# An antibody Fv against acylphosphatase, one step at a time

We begin with an antibody Fv sitting on an acylphosphatase from Bacillaceae, with both its heavy chain (HC) and light chain (LC) in contact.

The target: MIVHIIFDGRVQGVGFRYSVMQKALEYGINGWVRNNDDGTVEMEGEGTEEQVKMFVESLRTWPNRFIKVTNKKITYLEVEKGYKKFSIVG

The starting design: VH: QVQLQESGPGLVKPSQTLSLTCSFSGFSVSSSSFQAGWIRQPSGKGLEWLAHIFSDGDAYYNPSLKSRLTISKDTSKNQVSLKITSVTAADTAVYFCARIHDNDEAHDSWGQGTLVTVSS VL: DIQMTQSTSSLSASVGDRVTITCRASQSILGMLNWYQQKPGKAVKLLIYWASKLQSGVPSRFSGSGSGTDYTLTISSLQQEDFATYFCQQNAGGGYTFGQGTKLEIK

Here is the predicted structure of the unmutated complex.
Amino acid sequence: MIVHIIFDGRVQGVGFRYSVMQKALEYGINGWVRNNDDGTVEMEGEGTEEQVKMFVESLRTWPNRFIKVTNKKITYLEVEKGYKKFSIVG
Amino acid sequence: QVQLQESGPGLVKPSQTLSLTCSFSGFSVSSSSFQAGWIRQPSGKGLEWLAHIFSDGDAYYNPSLKSRLTISKDTSKNQVSLKITSVTAADTAVYFCARIHDNDEAHDSWGQGTLVTVSS
Amino acid sequence: DIQMTQSTSSLSASVGDRVTITCRASQSILGMLNWYQQKPGKAVKLLIYWASKLQSGVPSRFSGSGSGTDYTLTISSLQQEDFATYFCQQNAGGGYTFGQGTKLEIK
């Protein structure tokens, strides 16, 4: 299962991409995360349905007090892309 | 080219309020990506983060000093300011302002620092 | 708060040497680690961000590595202008904490 998310808010310049990567590692999610030029952060994560569900639930809270997520656009795809690691790509 | 210049009183007496300003040139504090803060260094010691301000005016402070610190920004003067109340000799340090912009994660531009001495 | 430790406060080296400076975090910071250079009378300079990314305008002889709690700054061939104090900084915990610094001196 693939989850694709666009995050809006105070999500650049605040350690957000590393926080997403930390959550991905905790739940066994492979994929990528990047800063977009419009100030949003975009990610794609791959795992089992249970792993993806738990990972997405973890995105409700952020221990870094500088992070403020104001919106998440979440799309699910029932495909496999075969990601082998989780990378910050931009 | 972005430059930051700290300005401070040089000498402050104990129990008074220390006021510092950081003037930006080549960059606007009104920018939506603007964030900046204050860091200090006592003589012969390491760097201590004090305060940070975002473009929306939200301010964050070092928890050990929070009750004495106020950071603010003045868009008309293109400045960021720091106040430290009830100063003691322990507040004697070089005070730096620094910005986060080009890499979104680190203080990529610093001022040269201004020495403040707290002495009777 | 996340504590940053630089176990070596002072280090002597010669021009041309390979120099490694270490930094340890009190908990995993997943590469949210920056390196700064400080010289007397000059503004502090960012060298490395995200543990390993070279800041624009910094010579390629500087490199960073590490993961989890353990990080290093490496200067592959030391130049005269590299004698300075080096600080690590974490930005993982919703604030910033610095190591106490490592002073690199001419031998």

Numbering runs sequentially along each chain, and residues marked HC or LC are the antibody's. CDR-H2 sets aromatic and acidic side chains against target Arg10, Val14, Phe66 and Lys68. CDR-H3 meets the target loop around Gly13, while the light chain rests on the helix carrying Tyr18 and reaches across to Arg65 and Phe66.

All the structures and binding outcomes here are computed, and none has been measured. Each step mutates the best design so far, which we call the parent.

## Around target Arg65 and Phe66

Our first step, LC G94A, is a predicted loss. In the parent, the backbone of this CDR-L3 glycine hydrogen-bonds to target Arg65, whereas alanine keeps no lasting contact. The bond may need a backbone shape that glycine adopts more easily. We keep the starting design.

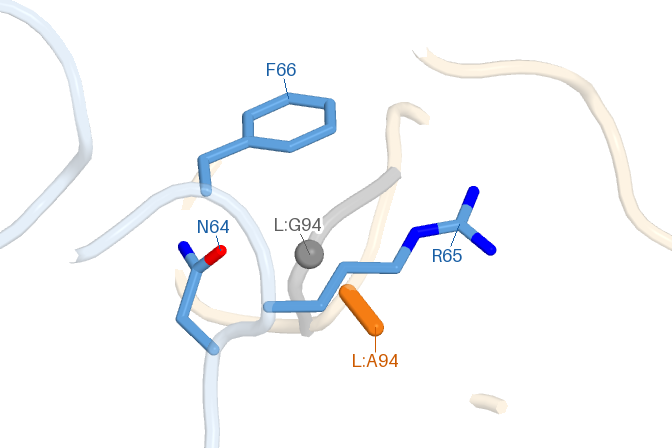
LC G94A beside target Asn64, Arg65 and Phe66, with the old side chain gray, the new one orange and target residues blue. In every panel, a dashed line is a polar contact in that particular model; the text follows the consensus of the predictions, so the two can differ.

HC Y60V + LC L30V is predicted to bind worse. HC Tyr60 hydrogen-bonds to target Arg10 and lies against Arg65 and Phe66, and LC Leu30 touches target Gln22. Valine plausibly falls short at either site, but the variant cannot be placed reliably, so its contacts are unknown. The parent stays.

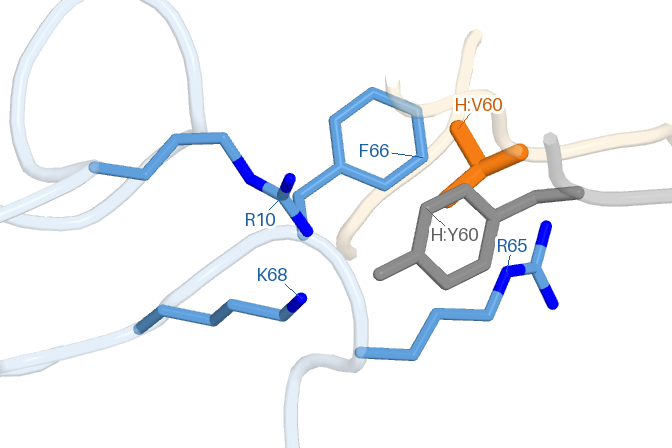
HC Y60V with target Arg10, Arg65, Phe66 and Lys68.

## The heavy chain along target Asp8 to Arg17

HC S32R + HC D102P brings a predicted gain. Neither original residue holds a steady contact. In CDR-H1, HC Arg32 now forms a salt bridge with target Asp8, hydrogen-bonds to the backbone of Gly9 and Asp38, and touches Gly39. In CDR-H3, HC Pro102 rests on target Gln12, and its backbone hydrogen-bonds to Gly13, Arg17 and Asn35. Proline may hold the loop in a suitable shape, though this step cannot divide the credit. Both mutations go forward.

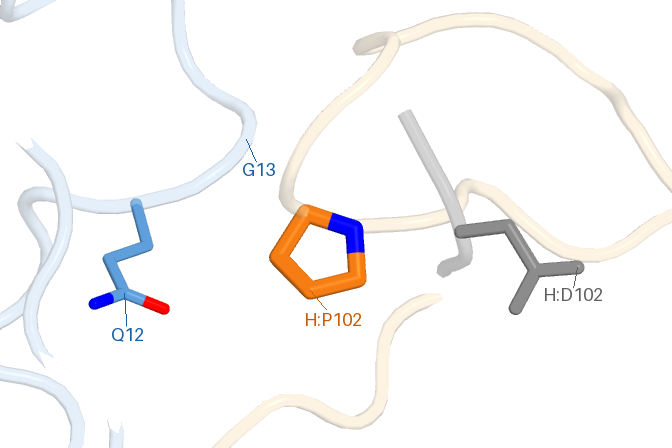
HC D102P near target Gln12 and Gly13, with the old binder laid onto the new pose.

With HC S33V + HC Y60F, the design is more likely to bind, by the model. Valine reaches target Gln12, where serine had no stable partner. Phenylalanine gives up tyrosine's hydrogen bonds but still packs against target Arg10, Arg65 and Phe66, suggesting that the ring matters more than the hydroxyl. This becomes the parent.

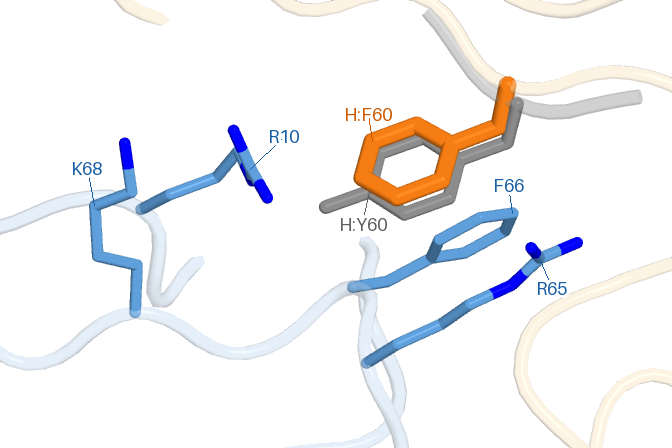
HC Y60F among target Arg10, Arg65, Phe66 and Lys68.

HC F54K + HC D58G is predicted to weaken binding greatly, and we drop it. In CDR-H2, HC Phe54 lies against target Arg10, Val14 and Phe66, and HC Asp58 pairs with target Arg10 and Lys68. No trustworthy pose emerges for the variant. Still, removing a ring and an acid while adding positive charge seems a poor match for this partly hydrophobic, partly basic patch.

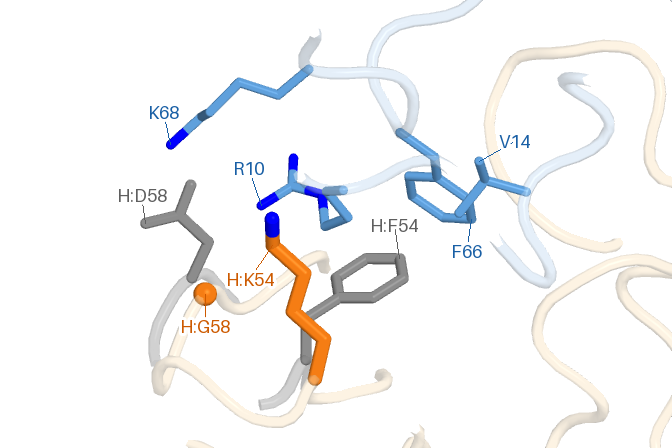
HC F54K + HC D58G laid onto the parent's pose, with target Arg10, Val14, Phe66 and Lys68.

HC F54S, on its own, gives a large predicted loss. Serine still touches target Arg10 but no longer reaches Val14 or Phe66. Here a single mutation is responsible, probably because a small polar group cannot cover that hydrophobic surface. We keep phenylalanine.

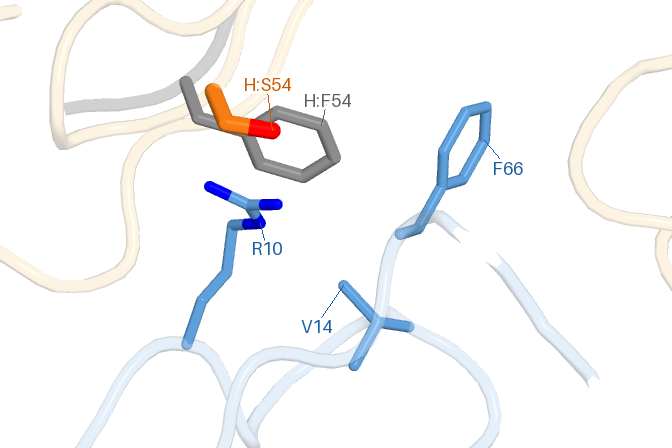
HC F54S facing target Arg10, Val14 and Phe66.

HC R32K leaves predicted binding about the same. Lysine preserves the salt bridge to target Asp8 and the contact with Gly39, but loses the hydrogen bonds to the Gly9 and Asp38 backbone. Those bonds apparently add little. The parent retains arginine.

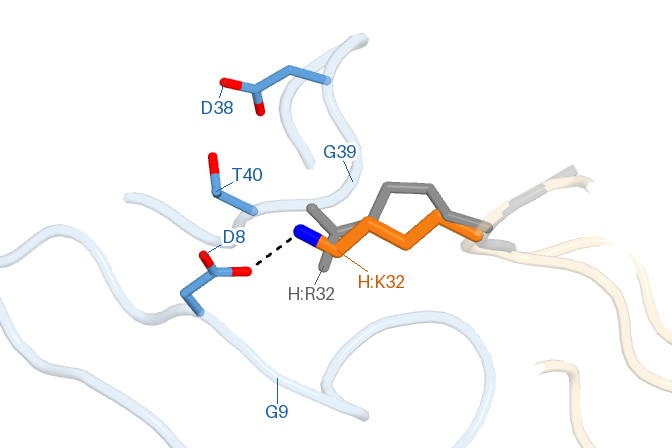
HC R32K with target Asp8, Gly9, Asp38 and Gly39.

Back in CDR-H3, HC E105D is predicted to bind better. Glutamate already hydrogen-bonds to the backbone of target Val14 and Gly15 and forms a salt bridge with Arg17. Aspartate keeps all that, adding a bond to the Gly13 backbone and packing against Gly15. Nearby, HC Ile100 now touches target Gly13. The shorter acid seems to nest more snugly among the loop's backbone amides, and we carry it forward.

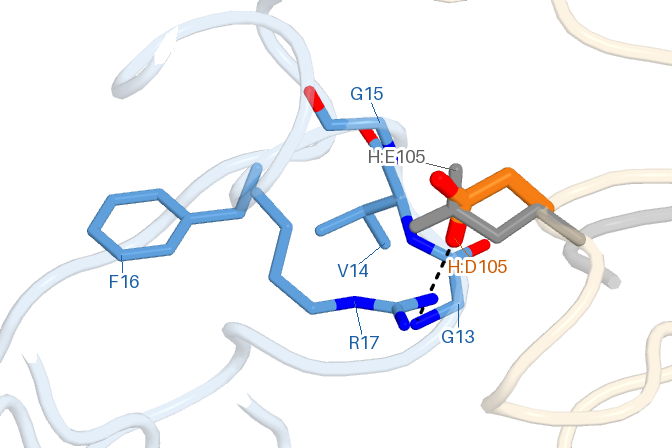
HC E105D against target Gly13 through Arg17.

## The light chain, the helix and the neighboring loops

LC M32F + LC G93N is predicted to strengthen binding. In CDR-L1, methionine touches target Tyr18 and Ser19, and phenylalanine extends that footprint to Gly15 and Gln22. LC Asn93, like the glycine before it, only grazes the target loop around Asn64. Broader packing on the helix is an appealing explanation, but neither mutation is tested alone. Both join the parent.

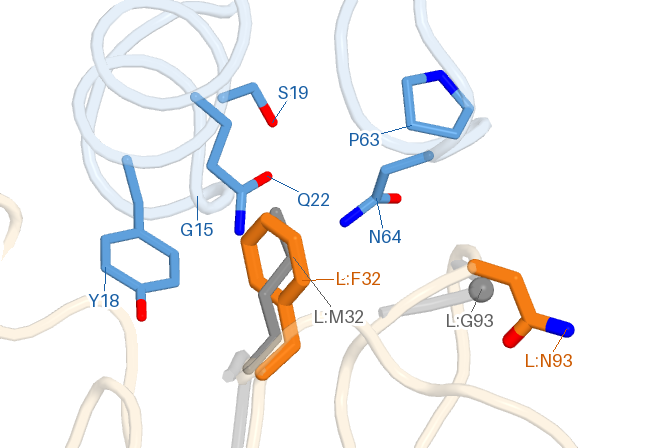
LC M32F + LC G93N with target Gly15, Tyr18, Ser19, Gln22, Pro63 and Asn64.

LC G31M + LC G94L is less likely to bind, by the model. LC Gly31 brushes target Tyr18, and methionine finds no steady partner. LC Leu94 packs against target Arg65 and Phe66 but forfeits glycine's backbone hydrogen bonds to Asn64 and Arg65. That echoes the alanine result, so this backbone may well need glycine. We take neither mutation.

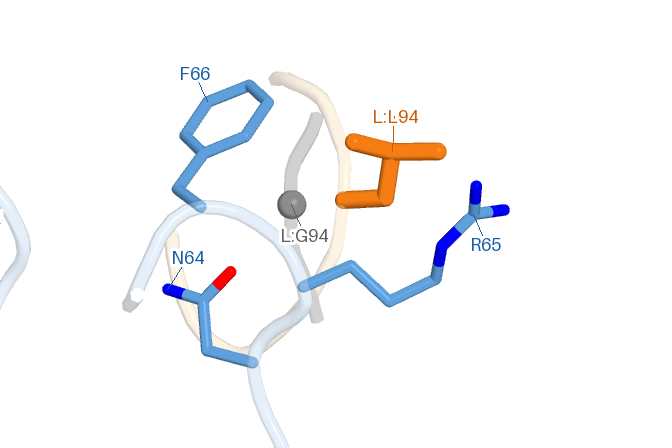
LC G94L beside target Asn64, Arg65 and Phe66.

HC F54V + LC W50L is predicted to bind far worse. Valine scarcely reaches target Arg10 and leaves Val14 and Phe66, so being hydrophobic may not be enough here. In CDR-L2, tryptophan spans target Arg17, Tyr18 and Ile88, while leucine meets only Ile88 and Gly90. With both aromatic side chains gone, the whole pose shifts. The parent stands.

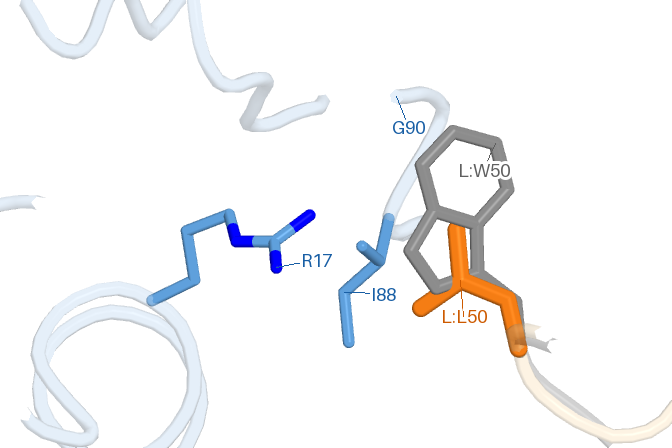
LC W50L with target Arg17, Ile88 and Gly90, the old binder laid onto the new pose.

## The Gly13 loop and its surroundings

For HC D105S + LC N93D, the model predicts a large loss. Serine still hydrogen-bonds to the backbone of target Val14 and Gly15, but the Gly13 bond and the Arg17 salt bridge disappear. LC position 93 remains at the fringe of the interface. The missing charge at HC 105 is a likely cause, though the added light-chain acid could contribute. Both are discarded.

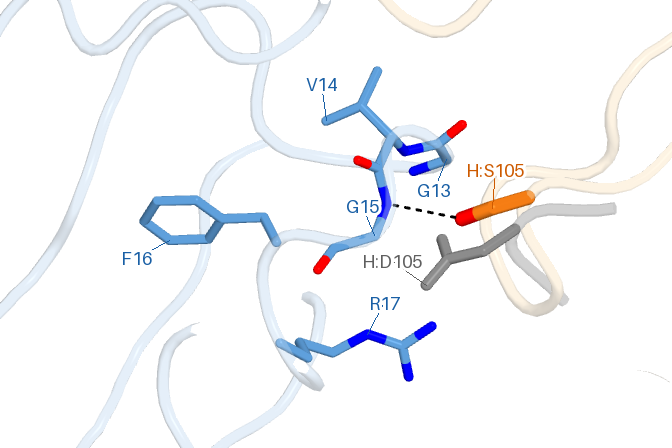
HC D105S against target Gly13 through Arg17.

HC I100Y + LC L30T weakens predicted binding, so the parent stays. Tyrosine touches target Gly13 as isoleucine does, and threonine keeps leucine's backbone hydrogen bond to target Gln22. These contacts do not explain the result. Elsewhere HC Asp105 loses its bond to target Gly13, which may reflect crowding.

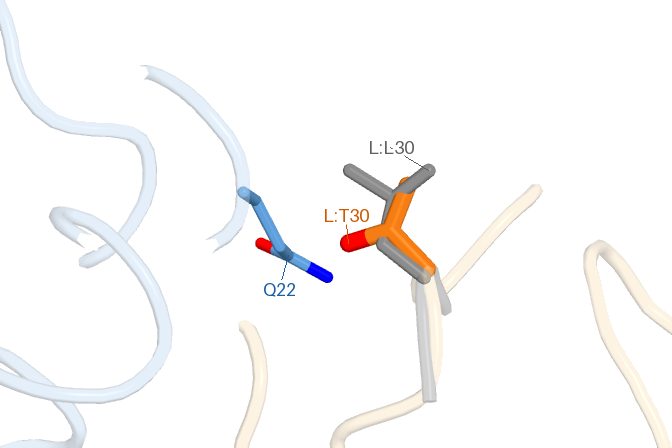
LC L30T next to target Gln22.

HC R32I makes little predicted difference. Isoleucine gives up the salt bridge to target Asp8 and the backbone hydrogen bonds, merely skimming Asp38 and Gly39. So arginine's impressive network appears dispensable in this parent, although we leave it in place.

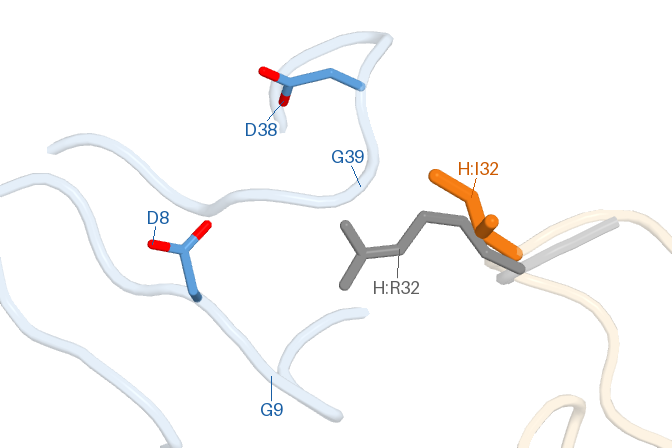
HC R32I with target Asp8, Gly9, Asp38 and Gly39.

HC D105N + LC Y96R is far less likely to bind, by the model. Asparagine is about the size of aspartate but neutral, and it touches target Gly13 and Val14 without the backbone bonds or the Arg17 salt bridge. LC Arg96 contacts target Phe66 as tyrosine does, but brings positive charge toward a basic region. Either change could hurt, and we keep neither.

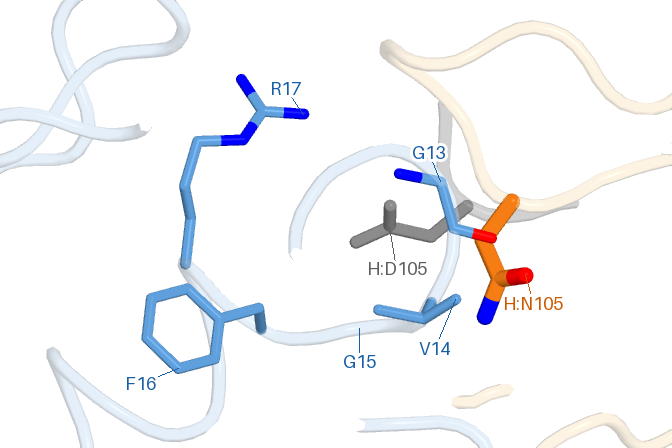
HC D105N against target Gly13 through Arg17.

With HC D58Y, predicted binding is essentially unchanged. Tyrosine still leans on target Arg10 but loses the salt bridges to Arg10 and Lys68. Perhaps neighboring HC Asp56, which pairs with both, supplies enough charge. The parent keeps aspartate.

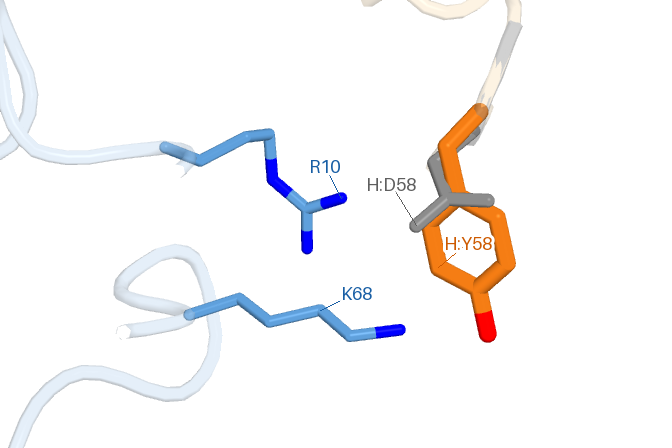
HC D58Y with target Arg10 and Lys68.

## The interface as a whole

The best design carries HC S32R + HC S33V + HC Y60F + HC D102P + HC E105D + LC M32F + LC G93N. It is predicted to bind far better than the start, and its interface is modelled with confidence.

Its sequence: VH: QVQLQESGPGLVKPSQTLSLTCSFSGFSVSSRVFQAGWIRQPSGKGLEWLAHIFSDGDAFYNPSLKSRLTISKDTSKNQVSLKITSVTAADTAVYFCARIHPNDDAHDSWGQGTLVTVSS VL: DIQMTQSTSSLSASVGDRVTITCRASQSILGFLNWYQQKPGKAVKLLIYWASKLQSGVPSRFSGSGSGTDYTLTISSLQQEDFATYFCQQNANGGYTFGQGTKLEIK

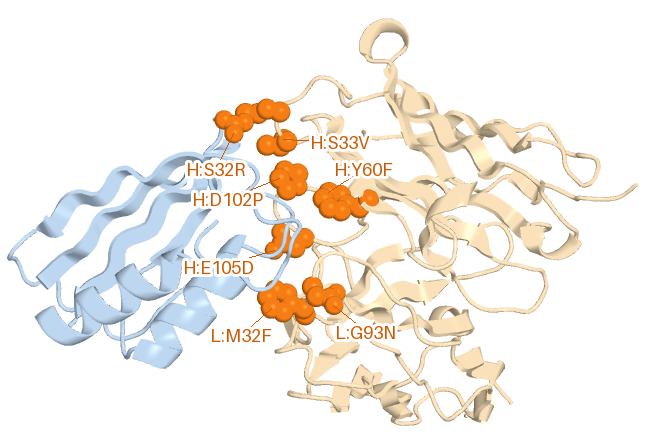
The final complex, with the target pale blue, the binder pale orange and side chains that differ from the start as orange spheres.

So what does this target want? The predictions most clearly favor a short acid at HC 105, meeting the backbone of target Gly13 to Gly15 and the charge of Arg17, and an aromatic ring at HC 54, covering target Val14 and Phe66. They also favor glycine at LC 94, whose backbone bonds to target Asn64 and Arg65.

Paired mutations give less direct support to HC Pro102 and HC Val33 by target Gln12, a ring at HC 60, and the aromatics LC Phe32 and LC Trp50 on the helix. HC positions 32 and 58 tolerate the replacements tried, even when their salt bridges vanish.

By the model, the things to avoid are shrinking the central aromatics, neutralizing HC Asp105, giving LC Gly94 a side chain and, more tentatively, adding positive charge near target Arg10, Arg65 and Lys68.